# Fitting a minibinder to a pyridoxamine 5'-phosphate oxidase domain

A loop tryptophan, with a broad ring for packing and an NH for hydrogen bonding, was the most distinctive residue of this site. It belonged to the target, a pyridoxamine 5'-phosphate oxidase N-terminal domain-containing protein. All structures and binding effects described here were predicted by computation, and none was measured.

Target sequence: MPSYTWSPQVAMTSDEIDEFLRGKHVARVATIRPDGAIHMSPLWYHWDGKNIYLWLGNGERPRQHIRNLERNPNISVLIDRDVRPEVGSLEPGAQAVLIRGHGRLVTDRESQIEIGRKILTRLFGSEGEKYLQGALEDGRPGYNRVVVQVIPSKIVAWDFRKLARGW

Starting minibinder, 68 residues: MDYEDIDPEEVVEEGRRIAEEEGLEPALFFTIEMIDMLDTQDDGYEELSLALSRLAIAVADQIEEEQQ

In silico complex, binder last:
């Protein structure tokens, strides 16, 4: 997927975007409510090199994000690493990937479990795998996460640490 | 049960109690379960969910470090 940047000096390459997205981050996700307002919340994700997969808790009713996507598939995902530059420092430090695209529900149970495994392992390492194994062995039918596949149409990415090298 | 009954301070205190009495791994698993429950809600717990997510990542990192 081609990426955009506001300035060539802070541009991230495809390899840099891939490496960043494989880090231990939480996504901020926005969908469009029926009245045009934005619904936004933090979600865990998996990046497979092409698409983002979002892991949502499941209650007795579909989450607001799911209801929004049924009417309007547009979705925005911001994944960032926030730093605070010191006064007088030339290293602003902020790094982010903004993904705009369309979301669709993943309903295949085996795919949902495998995506969950990848998310838990990325965030928590071997403890994540151990947690998932325990939940599956307990046979808990209520372990019902929902997965949304985000197919990117535009990726905007920047790494302001690159500016510091120019001063 | 009404999701508005969730008290963030009680969640944090229970996690701390588990860490002290049972260890970091059970505390991590409790935290993941709480995030899963919060994530069934549409509104009201976004900040807590994010904070607990970051805490869970840090706790998992600490467990890995202590196993080195």
């Amino acid at each position: 997927m081609p990426s955009y940047t506001w300035s060539p000096q802070v541009a991230m390459t495809s390899d840099e975007i891939d490496e960043f997205l494989r880090g231990k981050h939480v996504a901020r996700v926005a969908t469009i409510r029926p009245d045009g307002a934005i619904h936004m919340s933090p979600l865990w994700y998996h990046w497979d090199g092409k698409n983002i997969y979002l892991w949502l808790g499941n209650g007795e009713r579909p989450r607001q994000h799911i209801r929004n996507l049924e009417r309007n598939p547009n979705i925005s995902v911001l994944i960032d690493r926030d730093v605070r530059p010191e006064v007088g420092s030339l290293e602003p430090g902020a790094q982010a990937v903004l993904i705009r695209g369309h979301g669709r529900l993943v309903t295949d149970r085996e795919s949902q479990i495998e995506i969950g495994r990848k998310i838990l392992t990325r965030l928590f390492g071997s403890e994540g795998e151990k947690y998932l194994q325990g939940a599956l062995e307990d046979g808990r039918p209520g372990y019902n996460r929902v997965v949304v596949q985000v197919i990117p149409s535009k990726i905007v990415a920047w790494d302001f640490r690159k500016l510091a090298r120019g001063w | 049960m009404d999701y508005e009954d969730i008290d963030p301070e009680e969640v944090v205190e229970e996690g701390r109690r588990i860490a002290e009495e049972e260890g970091l791994e059970p505390a991590l698993f409790f935290t993941i379960e709480m995030i899963d429950m919060l994530d069934t809600q549409d509104d009201g717990y976004e900040e807590l969910s994010l904070a607990l997510s970051r805490l869970a990542i840090a706790v998992a990192d600490q467990i890995e470090e202590e196993q080195q």

That tryptophan, Trp44, met Ile35 on the binder's second helix and Ser53 on its third. Nearby, binder Ile32 lay against the target's Phe124 and Tyr131. Acidic side chains on the second helix and the following loop paired with the target's Arg63, Arg67, Arg140 and Arg145. Each candidate was built on the best design so far and compared with it.

## E25M, D39N and Q67M

The candidate with E25M, D39N and Q67M scored far below the starting design. Binder Met25 still touched target Glu127 but lacked the glutamate's salt bridge to Lys130. Binder Asn39 kept a backbone hydrogen bond to target Arg63 while losing the salt bridge to Arg145. The missing charge pairs probably contributed, though their effects could not be separated.

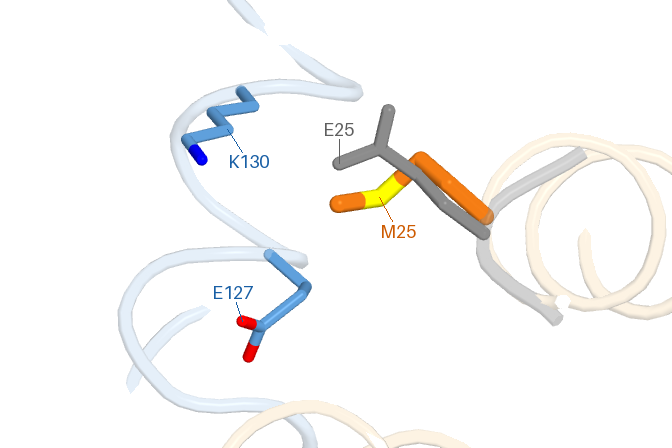
E25M beside target Glu127 and Lys130, with the old side chain gray, the new one orange and target residues blue. These views use one predicted model apiece and draw its polar contacts as dashes; the description keeps to bonds found in a majority of the models.

## I35G and E64R

Together, I35G and E64R were predicted to destabilize the complex. Glycine removed the side chain that had rested on target Trp44, and the new arginine on the third helix brought positive charge near target Lys24. Lost packing, repulsion and glycine's low helix propensity were all plausible causes.

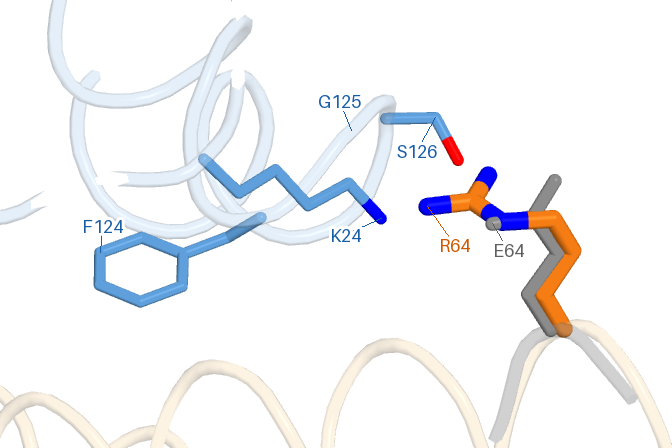
E64R with target Lys24, Phe124, Gly125 and Ser126.

## D42Q, S49M and I57V

Combining D42Q, S49M and I57V left the prediction about unchanged. In the binder's loop, Gln42 gave up the aspartate's salt bridges to target Arg63 and Arg67. Binder Met49, however, spread across target Val26, Pro42, Leu43 and Trp44, where serine had only grazed Pro42, and binder Val57 kept the isoleucine's partners. New nonpolar contact may have offset the polar losses. The starting design was retained.

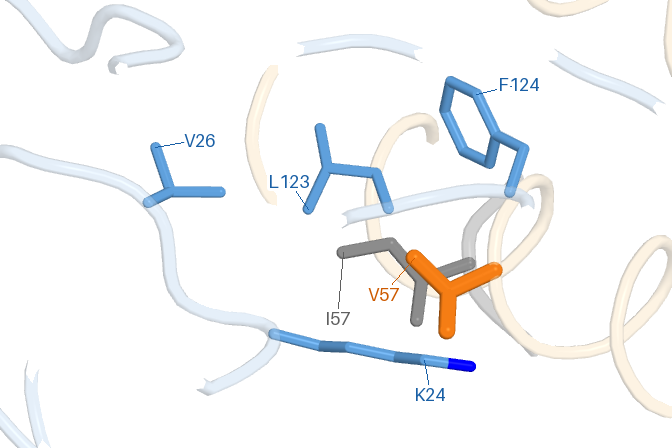
I57V among target Lys24, Val26, Leu123 and Phe124.

## I57V and I63V

With I57V and I63V, the candidate scored below the starting design. Both third-helix positions kept their target neighbours: Lys24, Leu123 and Phe124 for position 57, and Glu127 for position 63. Farther away, binder Glu33 lost its hydrogen bond to target Tyr131. The local contacts offered no clear explanation.

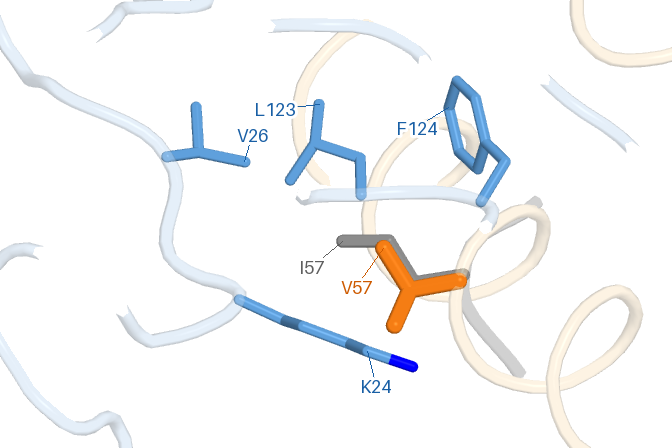
I57V facing target Lys24, Val26, Leu123 and Phe124.

## E33D, I35V and M37I

The substitutions E33D, I35V and M37I were predicted to stabilize the complex, and all were carried forward. Binder Asp33 preserved the hydrogen bond to target Tyr131 and the salt bridge to Arg140. Binder Val35 stayed on target Trp44, now joined by binder Ile32, while position 37 had no lasting contact. A shorter acid may have held the same partners at less cost in flexibility, but no substitution was tested alone.

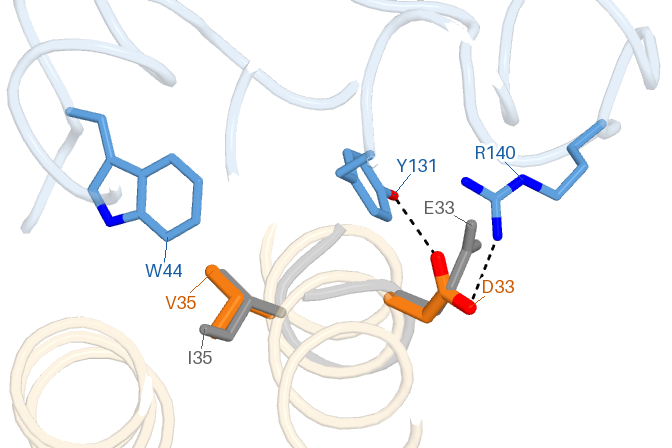
E33D and I35V with target Trp44, Tyr131 and Arg140.

## D36G and Q67R

Adding D36G and Q67R gave a candidate that scored above the best design so far and replaced it. Binder Gly36 surrendered a salt bridge to target Arg145, but binder Asp33 settled against target Arg140 and Pro141 and hydrogen-bonded to the backbone of Gly142. Near the binder's C terminus, its new Arg67 paired with target Glu127, which glutamine had scarcely reached. The gain could have come from a closer fit to the target loop, the new charge pair, or both.

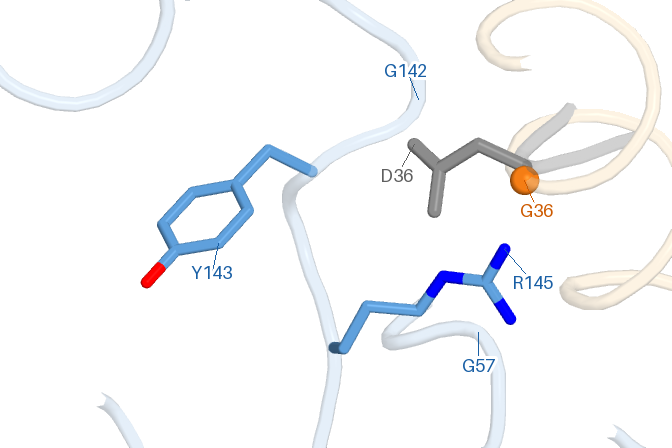
D36G near target Gly57, Gly142, Tyr143 and Arg145.

## F29Y and D39M

The pair F29Y and D39M scored below the updated design. Binder Tyr29 hydrogen-bonded to target Glu127 but lost the phenylalanine's contacts with Lys130 and Arg140, and binder Glu25 no longer paired with target Lys130. Binder Met39 exchanged the salt bridge to target Arg145 for contact with Leu43 and Trp44. Here the new interactions apparently failed to repay the old.

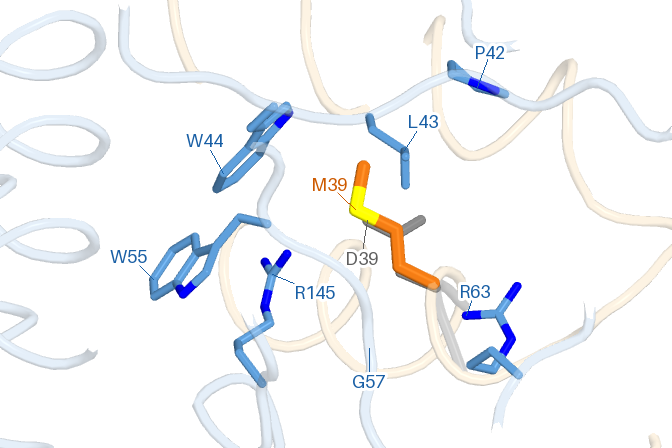
D39M with target Leu43, Trp44, Gly57, Arg63 and Arg145.

## F29Y and T40G

When F29Y came with T40G, the candidate scored about level with the best design so far and was not adopted. Binder Tyr29 again bonded to target Glu127 as binder Glu25 lost its salt bridge. Binder Gly40 replaced the threonine's contacts on target Gly57 and Gly59 with a backbone hydrogen bond to Arg63. The tyrosine was thus tolerable in this setting, which cast some suspicion on D39M in the previous candidate.

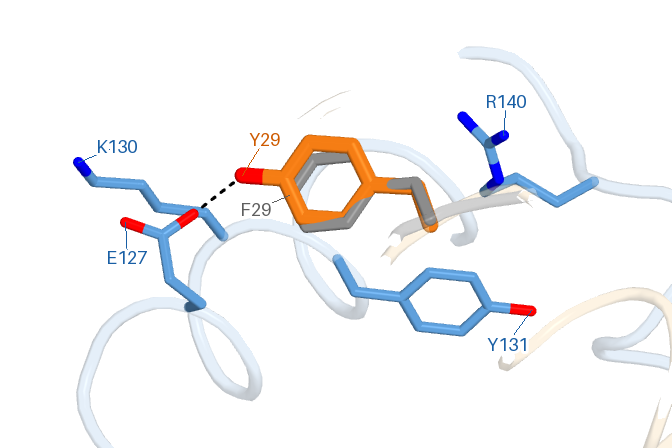
F29Y beside target Glu127, Lys130, Tyr131 and Arg140.

## R54Y and E65A

Predicted stability hardly moved with R54Y and E65A, and neither was kept. Binder Arg54 had sat near the like charge of target Arg28, whereas tyrosine hydrogen-bonded to that arginine and leaned on target Val26. Binder position 65 stayed off the interface. The tidier chemistry brought no net gain, perhaps because binder Gln41 lost its backbone bond to target Arg63.

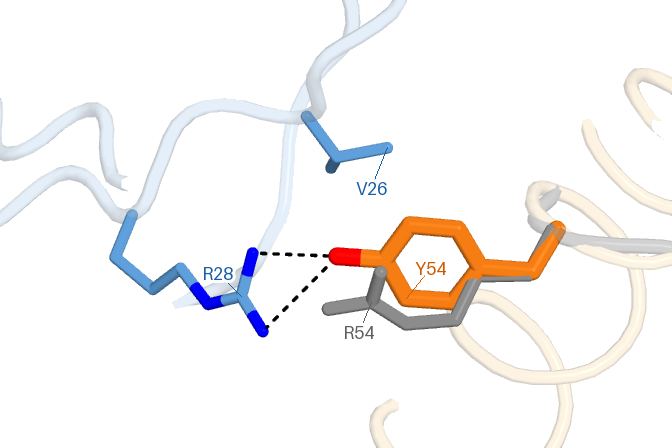
R54Y with target Val26 and Arg28.

## F29Y and A60S

A candidate carrying F29Y and A60S roughly tied with the best design so far, which stayed in place. Binder Ser60 kept the alanine's contact with target Phe124 and added a hydrogen bond to its backbone. Binder Tyr29 bonded to target Glu127, and the salt bridge from binder Glu25 to target Lys130 again disappeared. Gains and losses seemed to balance.

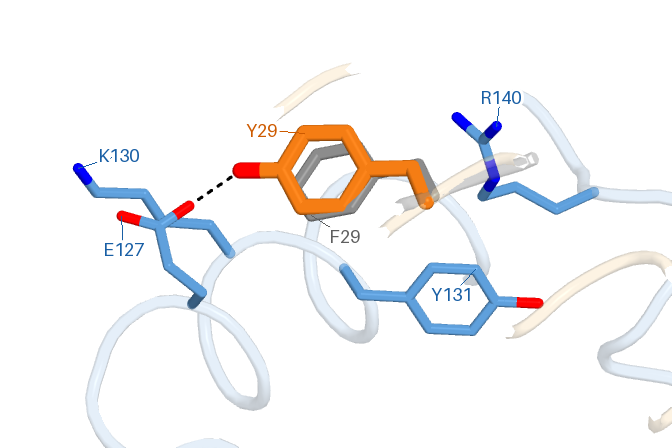
F29Y among target Glu127, Lys130, Tyr131 and Arg140.

## D33W, D39E and T40K

Introducing D33W, D39E and T40K was predicted to destabilize the complex. Binder Trp33 touched only target Tyr131, abandoning the aspartate's hydrogen bonds and its salt bridge to Arg140. Binder Glu39 still paired with target Arg145, while position 40 moved from target Gly57 and Gly59 to Asn58. The lost polar network was a likely cause, although adding lysine near an arginine-rich surface may also have hurt.

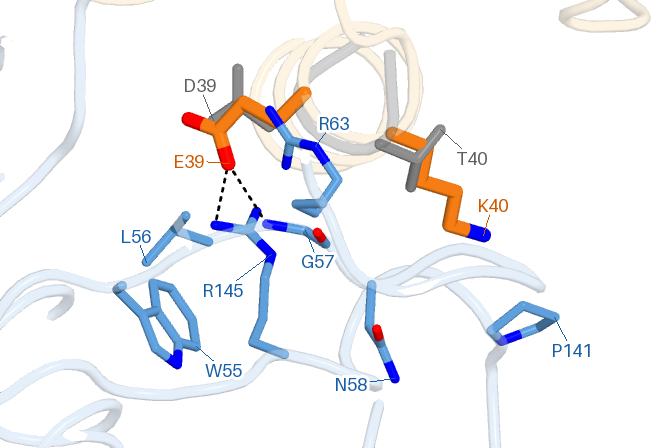
D39E and T40K with target Gly57, Asn58, Arg63 and Arg145.

## G36D and R54L

The candidate with G36D and R54L scored far below the best design so far. Binder Asp36 recovered its salt bridge to target Arg145, but binder Asp33 lost its packing against target Arg140 and Pro141 and its bond to Gly142. Binder Leu54 removed a like-charge pairing yet only brushed target Val26. The reversal of the changes seen with D36G suggested that a side chain at position 36 obstructed the fit, though leucine's share remained unknown.

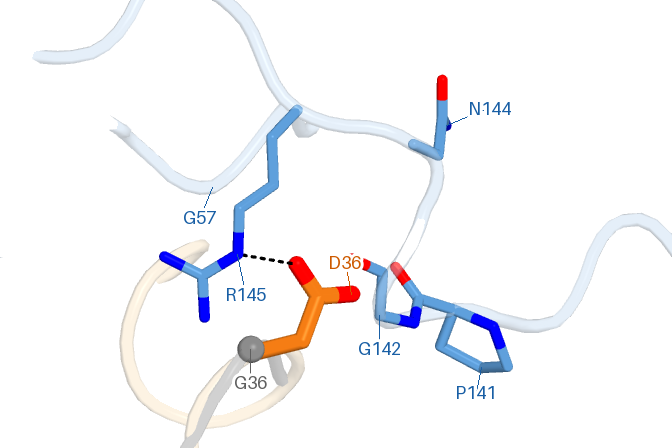
G36D near target Gly57, Pro141, Gly142 and Arg145.

## D39M, T40G and R54Y

Taken together, D39M, T40G and R54Y scored about the same as the best design so far and were set aside. Binder Met39 traded its salt bridge for target Pro42, Leu43 and Trp44, and binder Gly40 made only glancing contacts. Binder Tyr54 again engaged target Val26 and Arg28. New hydrogen bonds from the binder's backbone to target Arg145 and Arg63 may have helped compensate for the missing aspartate.

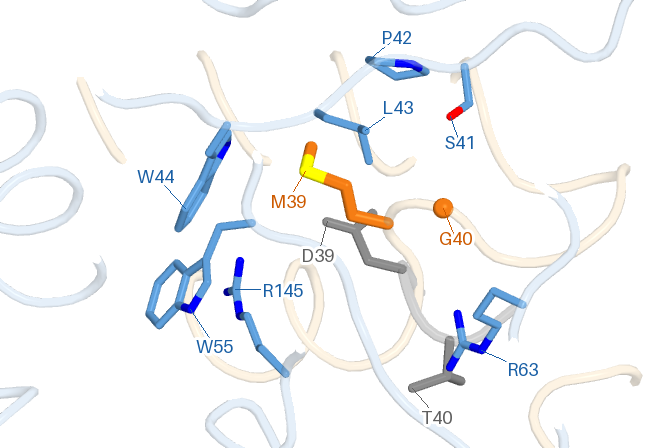
D39M and T40G with target Pro42, Leu43, Trp44, Arg63 and Arg145.

## G36K, L50D and R54N

The combination of G36K, L50D and R54N was predicted to destabilize the complex. Binder Lys36 reached target Tyr131, Gly142, Tyr143 and Arg145, but binder Asp33 lost hold of target Pro141 and Gly142. Binder Asp50 paired with target Arg28 at the expense of the leucine's contact with Val26, which binder Asn54 merely skimmed. Once more, filling position 36 appeared to disturb its neighbour a helical turn away.

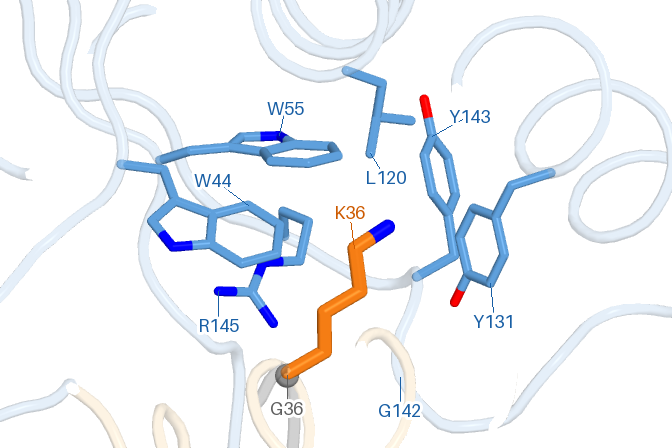
G36K among target Tyr131, Gly142, Tyr143 and Arg145.

## T40E, Q41K and A56G

No appreciable change in predicted stability followed T40E, Q41K and A56G, so they were not retained. Binder Glu40 extended the threonine's contacts to target Asn58 and Arg63, making a backbone bond to Arg63 as position 41 lost one. Binder Gly56 largely withdrew from target Phe124. Binder Asp33 also lost its bond to target Gly142, suggesting that this bond could be spared when other contacts formed.

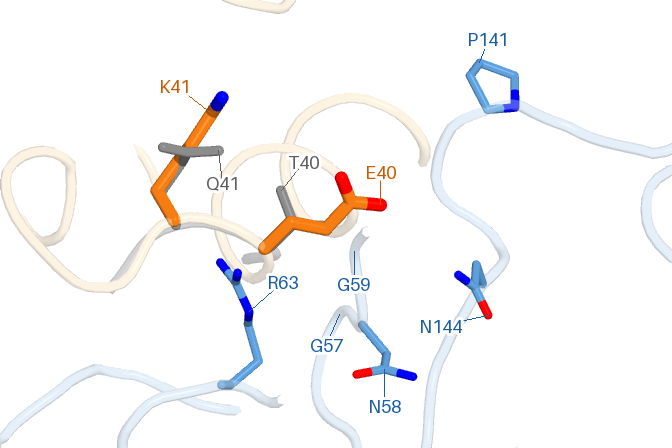
T40E and Q41K with target Gly57, Asn58, Gly59 and Arg63.

## D39M, T40E and Q41K

With D39M, T40E and Q41K, the candidate scored below the best design so far. Binder Glu40 and Lys41 behaved much as before. Binder Met39 lay against target Leu43 and Trp44 but kept none of the aspartate's polar links to Gly57, Arg63 and Arg145. Binder Asp33 also lost its salt bridge to target Arg140, and the combined losses probably outweighed the added packing.

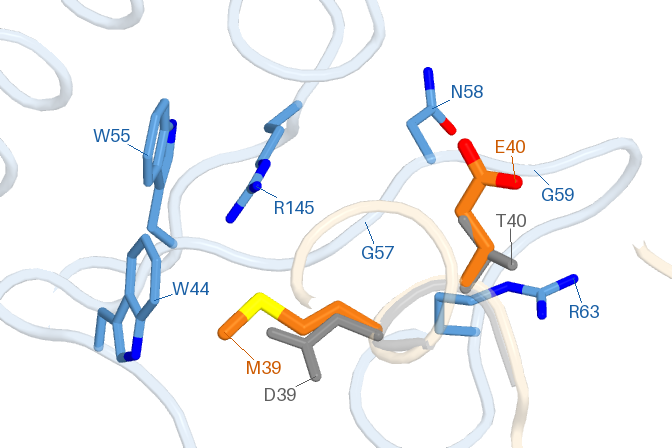
D39M and T40E near target Trp44, Gly57, Asn58, Arg63 and Arg145.

## D33I and D61Y

The substitutions D33I and D61Y were predicted to destabilize the complex greatly. Neither new side chain held a lasting contact, so the network around target Tyr131 and Arg140 vanished along with the salt bridge from binder Asp61 to target Lys24. The binder shifted on the target, and its Glu25 parted from target Lys130. The two aspartates may have helped fix the helices in position.

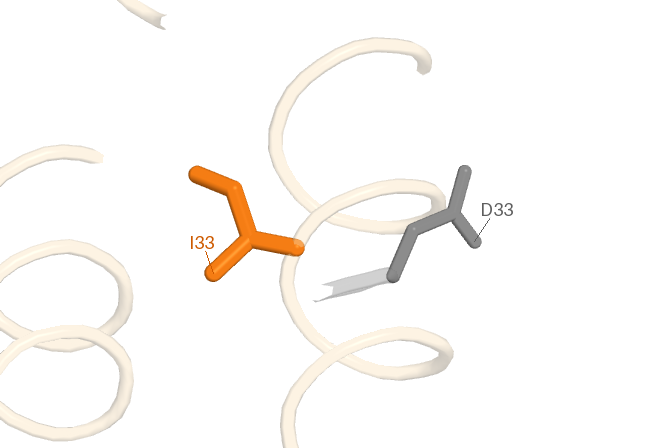
D33I, with the old binder overlaid on the new pose and no target residue near enough to draw.

## The resulting design

The best design overall carried E33D, I35V, D36G, M37I and Q67R. It scored far above the starting design, and its interface was predicted with confidence.

Final sequence: MDYEDIDPEEVVEEGRRIAEEEGLEPALFFTIDMVGILDTQDDGYEELSLALSRLAIAVADQIEEERQ

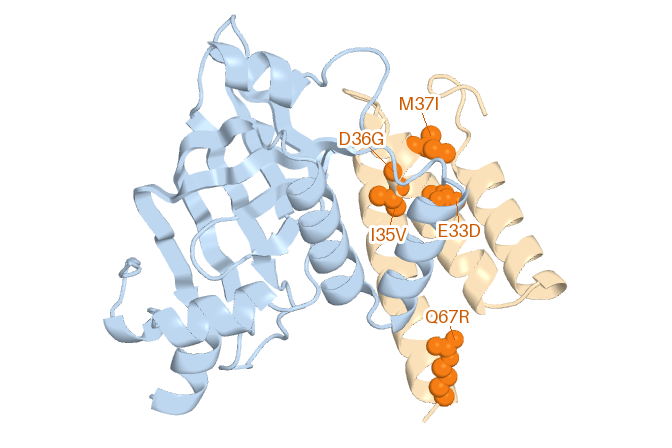
The whole final complex, with the target pale blue, the binder pale orange and side chains that differ from the start as orange spheres.

## What this target wanted from a binder

On the second helix, the predictions favored a short acid at binder position 33, facing target Tyr131 and the loop from Arg140 to Gly142, together with glycine at position 36. Every candidate that placed a hydrophobic residue at 33 or restored a side chain at 36 scored lower, although each carried other substitutions too.

The favored design covered target Trp44, Phe124 and Tyr131 with nonpolar side chains at binder positions 29, 32, 35, 56 and 60. Binder Leu50 extended this surface to target Val26 and Pro42, and binder Ile57 to target Leu123. Around it lay complementary charges: binder Glu25, Asp39, Asp42 and Asp61 met target Lys130, Arg145, Arg63 and Lys24 respectively, and the binder's Arg67 met target Glu127. The acids at 39 and 42 were dispensable only in candidates that gained other contacts.

The predictions argued against removing several salt bridges without compensation, stripping the side chain from binder position 35 while adding positive charge near target Lys24, or shortening binder positions 57 and 63 together. Extra hydrogen bonds from binder positions 29, 54 and 60 brought no net gain in the combinations tried, so each new contact had to be weighed against what was lost around it.